The target is 16S rRNA (guanine(966)-N(2))-methyltransferase RsmD from unclassified candidate division Zixibacteria.

Target sequence: MRVTGGTLKGRRLSTAPGMATRPTTDKVRQSIFNILMHEIEDAEVLDLFAGSGALGIEAVSRGAQSAVFVELVYKPVTVIKQNLESLGLEARVMTMDYREACRILAESGRQFDLIFADPPYEKITPQEVAETVAQYNLLRNKGLLIIEHKSGMSINSDNIVLLKKRKFGQTEVSFYAGKE

Starting minibinder sequence: RRARSIAEAFDAFVEEQMAKRDAGEIPDLAGAVIDFVRRPDGRRVAFHFLVDKDGRALASVAVELPPPDDQ

This is the structural model for those sequences.
């Protein structure tokens, strides 16, 4: 796995071998960021199910101002720390349930231009994620919520508007904006 | 003083606090936060917090980071 663009392009990213979750491939990540292209510069980023941190790290490499990483599971958190250290990046890492992280961030007045979520789909639905982000008003005006989910899943949320969807085999990535 | 690296300091802190948690001494522990602060003189400090469900610090350790030109 490698950073696909920006100032860290080509740098290696470690992954947690043998994990149940499938990491986003370099091709899928590159496609996501080609779509986001003009939204990345100076963006404040939240990576809610960070895994190895690949999405948040890619954003910073491509000019995002900052990234906050949220991950509940210890093994991926260790990988996030290793990747950040090897790349010389300093970023907040929150080791907790994403709902608690969202509440804490909201209570400190934080909002984000880009929010990434790749939830473990058997435990947490994309709809639950979208509802939590909206509940805590974490998405800045004109901000985007980017959710990776199983292909063919139905997402129904009254608080956000689907702008785009892209299919990558058995997964889809959906891009949402908050309702105005 | 340079007796510990950041990783060693953070690991020692976590080990001590987890022993306290196992003994029931920090029942409110809900998560952790690693954060970085830059002082006005340019020095950087890394914090490792253990936090409750409201994000309040239950315990913490701080380590001053080496100057950036150490690579």
């Amino acid at each position: 796995m490698r950073v696909t663009g920006g100032t860290l392009k080509g740098r290696r990213l470690s992954t947690a071998p043998g994990m149940a979750t499938r990491p986003t491939t370099d091709k899928v990540r590159q496609s996501i960021f080609n779509i986001l292209m003009h939204e990345i510069e100076d963006a404040e980023v939240l990576d809610l199910f960070a895994g190895s941190g690949a999405l948040g790290i890619e954003a910073v490499s491509r000019g995002a101002q900052s990234a906050v990483f949220v991950e509940l599971v210890y093994k991926p958190v260790t990988v996030i720390k290793q990747n950040l250290e090897s790349l010389g990046l300093e970023a907040r890492v929150m080791t907790m349930d994403y709902r608690e992280a969202c509440r804490i961030l909201a209570e400190s007045g934080r909002q984000f231009d880009l929010i990434f979520a790749d939830p473990p789909y058997e435990k947490i639905t994309p709809q639950e994620v979208a509802e939590t982000v909206a509940q805590y008003n974490l998405l800045r005006n004109k901000g985007l919520l980017i959710i990776e989910h199983k292909s063919g899943m139905s997402i129904n949320s009254d608080n956000i508007v689907l702008l785009k969807k892209r299919k990558f085999g058995q997964t889809e990535v959906s891009f949402y904006a908050g309702k105005e | 003083r340079r007796a510990r690296s950041i990783a060693e300091a953070f690991d020692a802190f976590v080990e001590e606090q987890m022993a306290k948690r196992d003994a029931g001494e920090i029942p409110d522990l809900a998560g952790a936060v690693i954060d970085f602060v830059r002082r006005p003189d340019g020095r950087r400090v890394a914090f490792h917090f253990l936090v409750d469900k409201d994000g309040r610090a239950l315990a913490s350790v701080a380590v001053e980071l080496p100057p950036p030109d150490d690579q």

All structures and effects here are computed, so each verdict reflects a predicted complex rather than an experiment.

## Candidate 1

V33D/G55M leaves the modelled interaction about the same. On the binder's first strand, D33 keeps valine's contact with target M94 and forms a salt bridge to target R92. Loop residue M55 settles against target R103, I104 and E107, but binder D54 loses its salt bridge to R103. The starting design remains the template, the best design so far, on which each candidate is built.

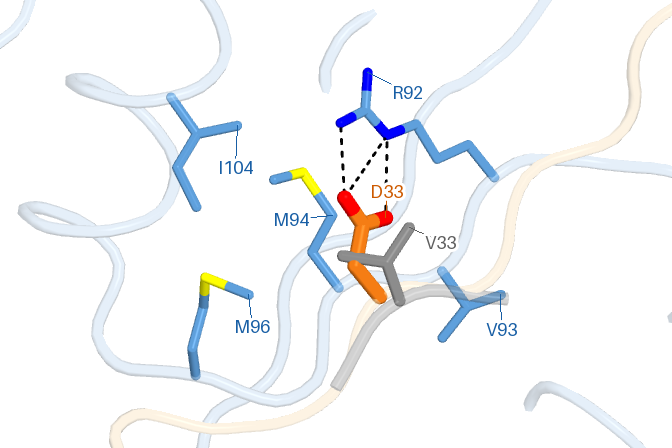
V33D beside target R92 and M94, with the old side chain gray, the new one orange and target residues blue. Each close-up shows one of several predicted models, with close polar atoms joined by dashes; a bond that most other predictions lack is treated as absent in the text.

## Candidate 2

A32E/D35Y/V51I gives a large predicted gain and becomes the template. Binder E32 keeps the backbone hydrogen bond to target T95 and adds a salt bridge to target K81. Binder Y35 lies against target R92 without aspartate's salt bridge, and second-strand I51 rests on target M96, which valine only grazed. Fuller nonpolar packing may help, but the pose also shifts, and no single replacement can take the credit.

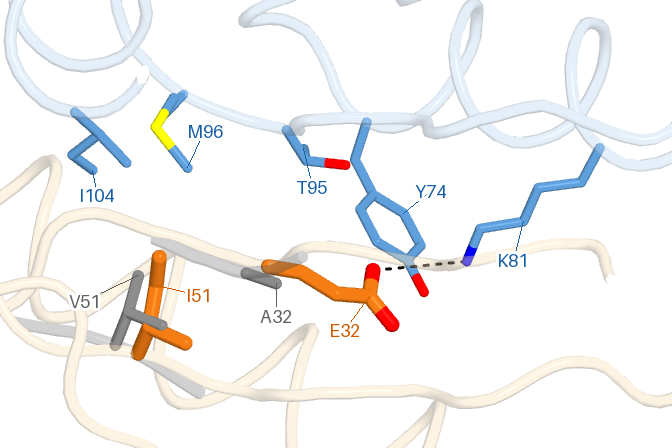
A32E and V51I with target K81, T95 and M96.

## Candidate 3

A3P/H48N underperforms in silico and is dropped. Neither the loop position 3 nor the second-strand position 48 has a lasting target contact, before or after. Binder E15, M18 and E32 lose contacts with target Y74, T95 and K81, respectively, while E32 engages T95 further, suggesting an indirect effect.

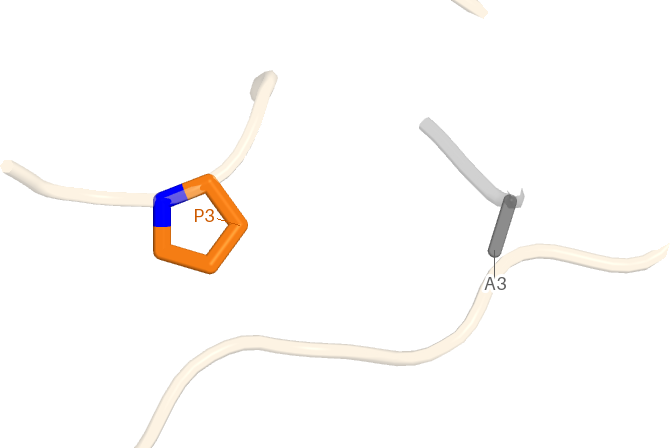
A3P, with the old binder laid onto the new pose and no target residue close enough to draw.

## Candidate 4

With V37N/D70E, the modelled interaction gets much weaker. Binder position 37 skims target E90 either way, and position 70 loses a marginal contact with target R11. These small changes explain little, although asparagine may support the first strand less well than β-branched valine.

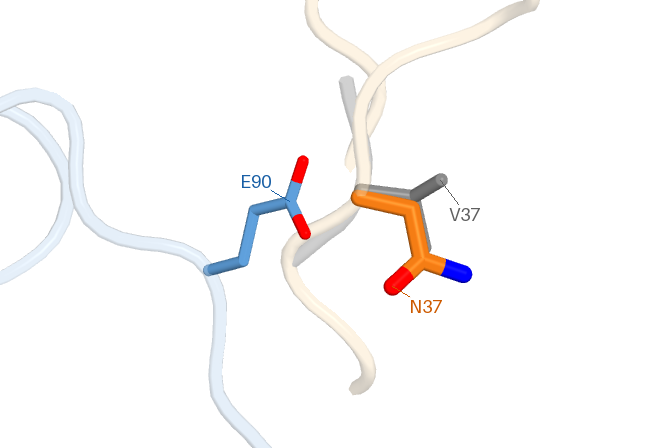
V37N beside target E90.

## Candidate 5

R21Q/E32R/P68M brings a large predicted loss, and the binder can no longer be placed reliably. In the template, binder R21 brushes the target, P68 rests on target G88, and E32 pairs with target K81. Arginine at 32 could repel that lysine, though its effect is not isolated.

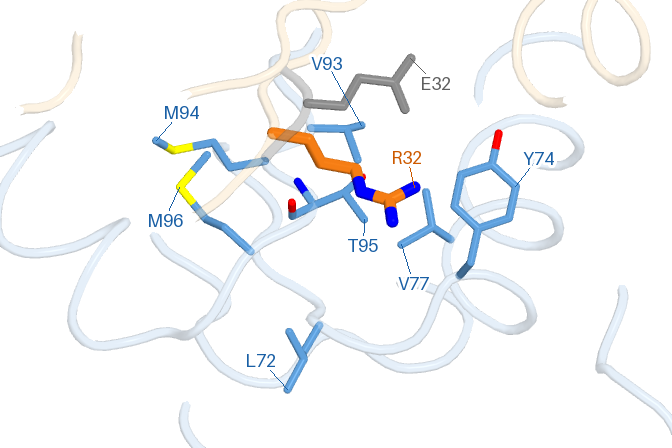
E32R laid onto the template's pose, near target Y74, V77 and T95.

## Candidate 6

I26R/H48N outperforms the template in silico, and both replacements are carried forward. Neither loop position 26 nor strand position 48 contacts the target steadily, before or after. On the binder's helix, M18 moves from target T95 to Y74, and R21 gains a hydrogen bond to the backbone of target L72. Binder E32 loses its salt bridge to target K81. The helix may sit better, but the contacts do not show why; H48N also appears in candidate 3, so it is no guarantee of a gain.

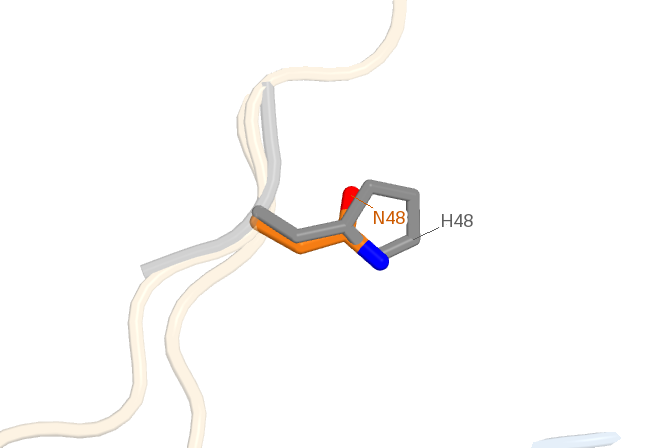
H48N, with no target residue near enough to show.

## Candidate 7

The modelled interaction gets weaker with V14F/R21Y/E32V. Binder F14 keeps valine's contact with target Y74, which V32 now touches too. However, binder Y21 loses arginine's hydrogen bonds to the backbone of target L72 and T95, and binder D11 lets go of target Y74 and K81. The new packing may not make up for these polar links from the helix.

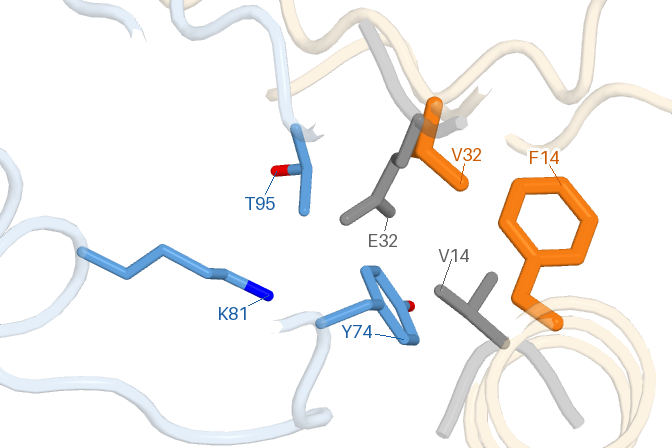
E32V and V14F with target Y74, K81 and T95.

## Candidate 8

E32V/V33I/L65P ties in silico, so the template stays. Binder V32 retains the backbone bond to target T95 and adds contact with Y74, binder I33 extends to target M96, and binder P65 takes leucine's place against target E85. Losses elsewhere, including binder I51's contact with M96, may offset the additions.

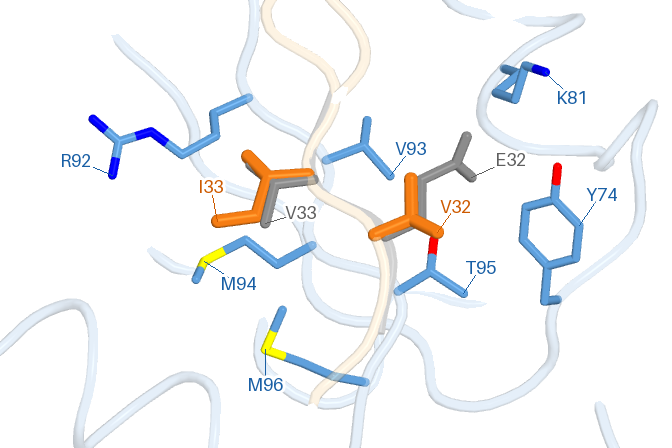
V33I and E32V with target Y74, R92, M94, T95 and M96.

## Candidate 9

E32R/F36Y/I51V underperforms badly in silico, yielding no dependable placement. The template's F36 nestles among target K81, L84, E85, E90 and V93, where an added hydroxyl might fit poorly. Binder V51 could also reach target M96 less well, and E32R again brings a positive charge near target K81. These possibilities cannot be separated.

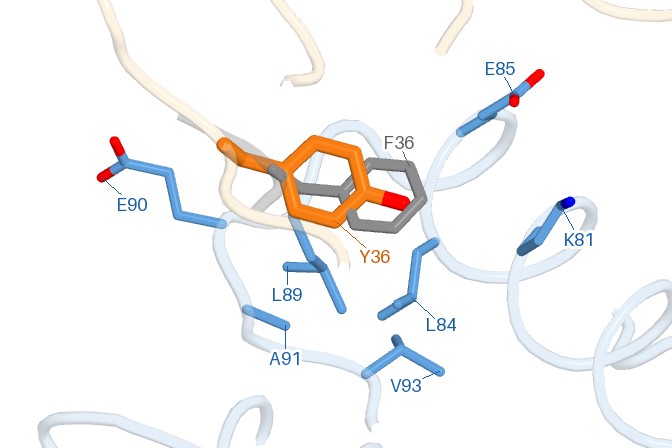
F36Y laid onto the template's pose, among target K81, L84, E85, E90 and V93.

## Candidate 10

D11S/M18D/I51T produces a large predicted loss. On the helix, S11 loses aspartate's links to target Y74 and K81, while D18 loses methionine's packing against Y74. Binder V14 and E15 also leave that ring, and T51 only grazes target M96. Smaller, polar side chains at 18 and 51 probably cover these nonpolar surfaces poorly.

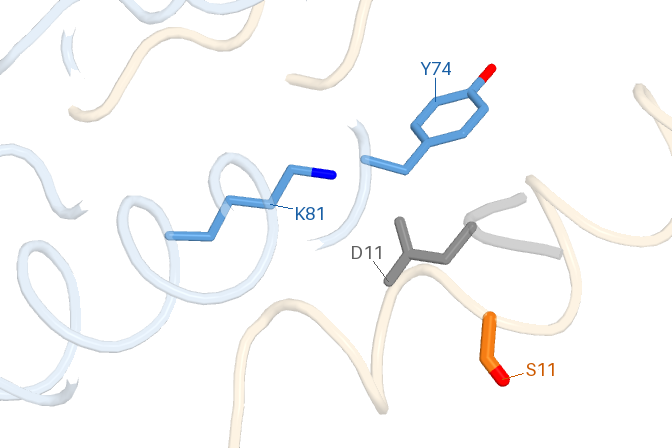
D11S with target Y74 and K81.

## Candidate 11

G31N/E32R makes the modelled interaction far weaker, with no trustworthy pose. In the template, G31 lies lightly against target T95 and M96, where a side chain might crowd binder E32's backbone bond to T95. Candidates 5 and 9 share E32R and fail the same way, which implicates the arginine, although it is never tested alone.

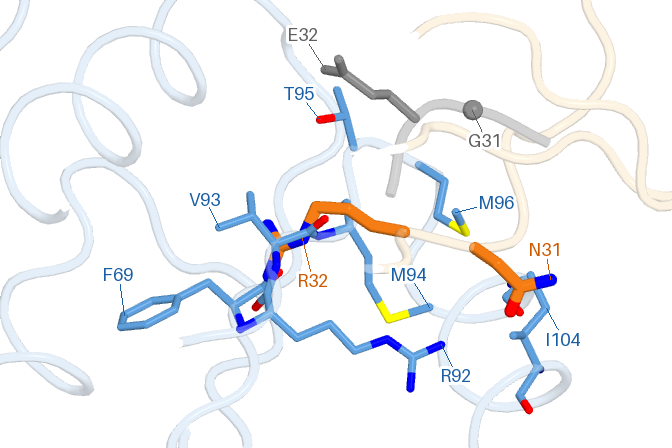
E32R and G31N laid onto the template's pose, near target M94, T95 and M96.

## Candidate 12

For F36V/D69N, the predicted loss is large. Binder V36 keeps the backbone bond to target A91 and contact with E90, but no longer reaches target K81, L84, E85 or V93. In the binder's tail, N69 loses aspartate's hydrogen bonds to target R11 and S86. Valine seems too small for its site, though either replacement could contribute.

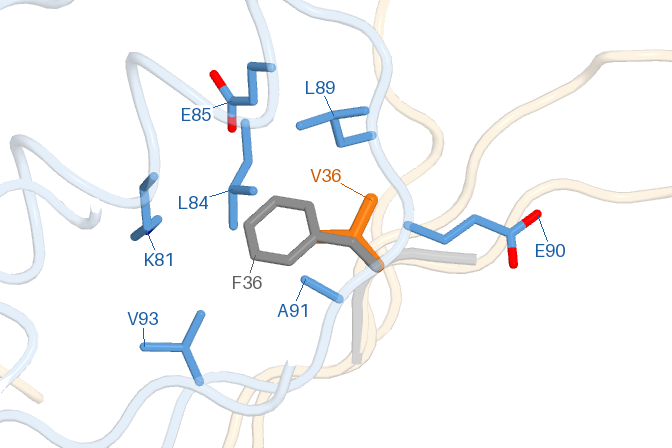
F36V among target K81, L84, E85, E90 and V93.

## Candidate 13

E15Q/I34V makes no clear predicted difference and is not kept. Binder Q15 lies against target Y74 as glutamate does, suggesting that the charge is dispensable. Binder V34 gives up isoleucine's contact with target K81 but preserves the backbone bond to target V93, which may matter more.

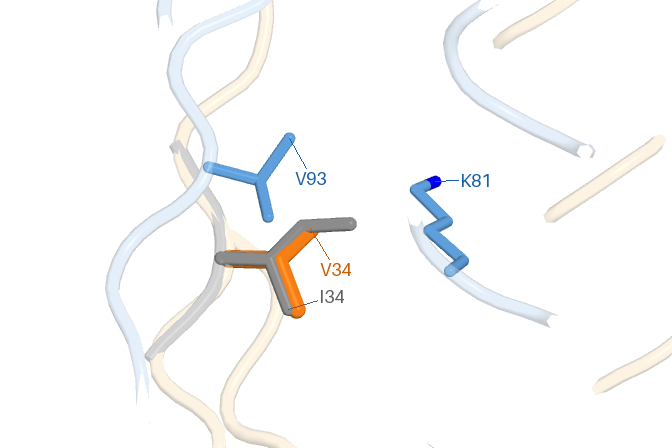
I34V with target K81 and V93.

## Candidate 14

L65V/D69S performs about as well as the template in silico and is set aside. Binder V65 still meets target E85. Binder S69 loses aspartate's side-chain contacts with target S86 but keeps the backbone hydrogen bonds to target R11 and S86, so the tail appears not to need a carboxylate here.

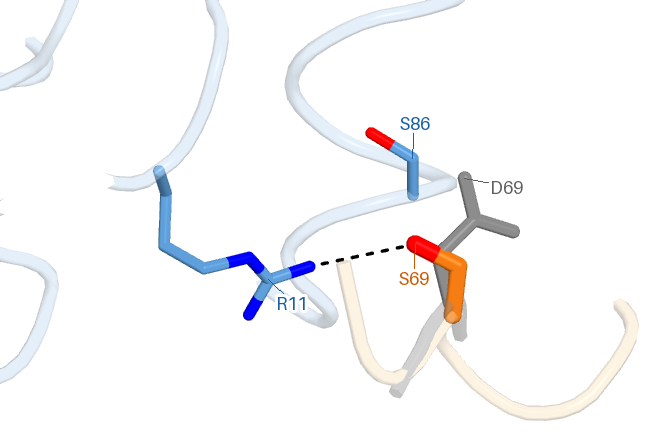
D69S with target R11 and S86.

## Candidate 15

R21N/A30W falls far below the template in silico, leaving the pose uncertain. Asparagine is probably too short to reproduce binder R21's bonds to the backbone of target L72 and T95. Tryptophan may also crowd the first strand where binder A30 just brushes target T95 and M96.

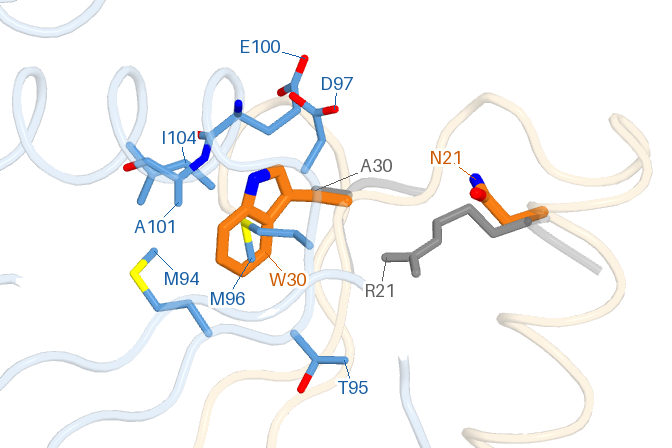
A30W and R21N laid onto the template's pose, near target T95, M96 and D97.

## Candidate 16

With V33Y/L65H, the modelled interaction weakens sharply and no reliable complex emerges. The template's V33 sits against target R92 and M94, and its L65 against target E85. Both positions accept other side chains in earlier candidates, so the bulk or shape of an aromatic ring may be the difficulty at either.

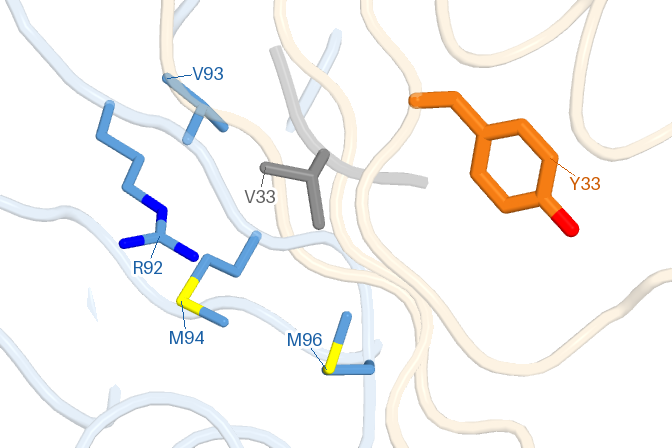
V33Y laid onto the template's pose, beside target R92, M94 and M96.

## Candidate 17

I34V/Y35D/D69Q leads to a large predicted loss and a shifted pose. Binder D35 trades tyrosine's hydrogen bond to target R92 for a salt bridge, Q69 loses the tail's hold on target R11 and S86, and V34 leaves target K81. Since I34V is tolerated in candidate 13, the other replacements are likelier causes.

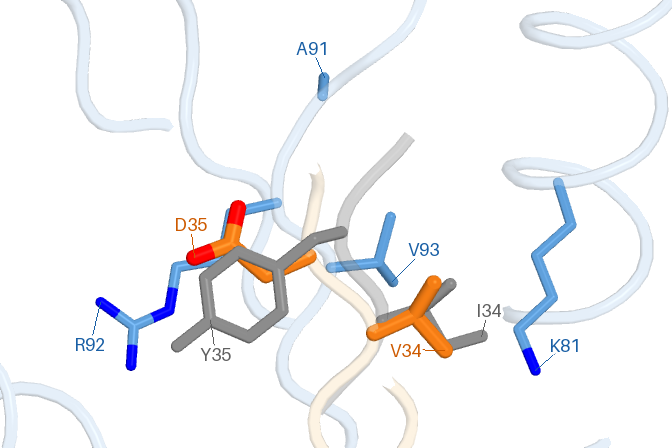
I34V and Y35D with target K81, R92 and V93.

## Candidate 18

R21Y/V37L/K53Q underperforms by a wide margin in silico. Binder Y21 loses the bonds to target L72 and T95, and loop residue Q53 loses lysine's contacts with target E100 and R103. Binder L37, like valine, scarcely meets target E90. Binder D11, V14 and M18 all release target Y74, suggesting a loosened helix.

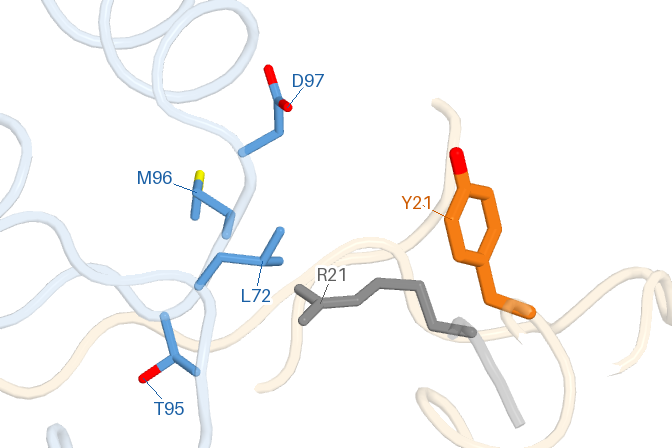
R21Y with target L72, T95, M96 and D97.

## What the predictions favor

The best design overall is candidate 6, which carries I26R/A32E/D35Y/H48N/V51I. It far outperforms the starting design in silico, and its interface is predicted with confidence.

Final sequence: RRARSIAEAFDAFVEEQMAKRDAGERPDLAGEVIYFVRRPDGRRVAFNFLIDKDGRALASVAVELPPPDDQ

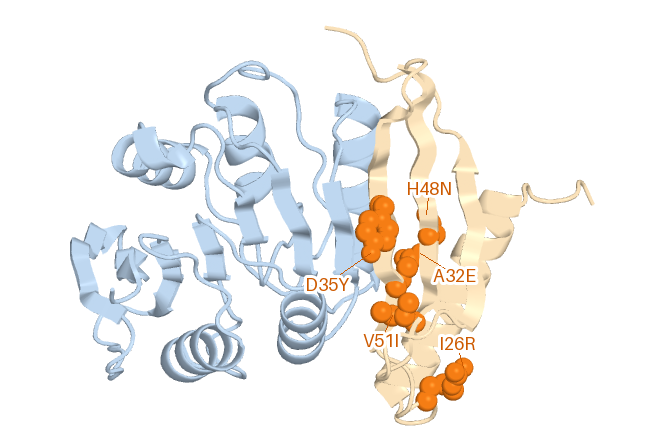
The final complex, with the target pale blue, the binder pale orange and side chains that differ from the start as orange spheres.

The predictions favor a binder strand whose positions 32, 34 and 36 pair through the backbone with target T95, V93 and A91. Side-chain preferences are inferences, because replacements always come in groups. They point to phenylalanine at 36 to fill the site around target L84, tyrosine at 35 against target R92, modestly sized residues at 33 and 34, and isoleucine at 51 against target M96. Position 32 accepts glutamate or valine, so its salt bridge appears optional.

On the binder's helix, the favored arrangement has nonpolar V14 and M18 against target Y74, acidic D11 near target K81, and a long hydrogen-bond donor, R21, reaching the target backbone. In the loops, it has binder K53 beside target E100 and R103, and aspartate or serine at 69 holding target R11 and S86.

The predictions argue most consistently against arginine at binder position 32 and against replacing R21. Losses also accompany bulky aromatics at 30 or 33, valine or tyrosine at 36, small polar residues at 18 or 51, and amides at 69. Added contacts alone do not ensure a predicted gain, particularly when existing ones are lost along the way.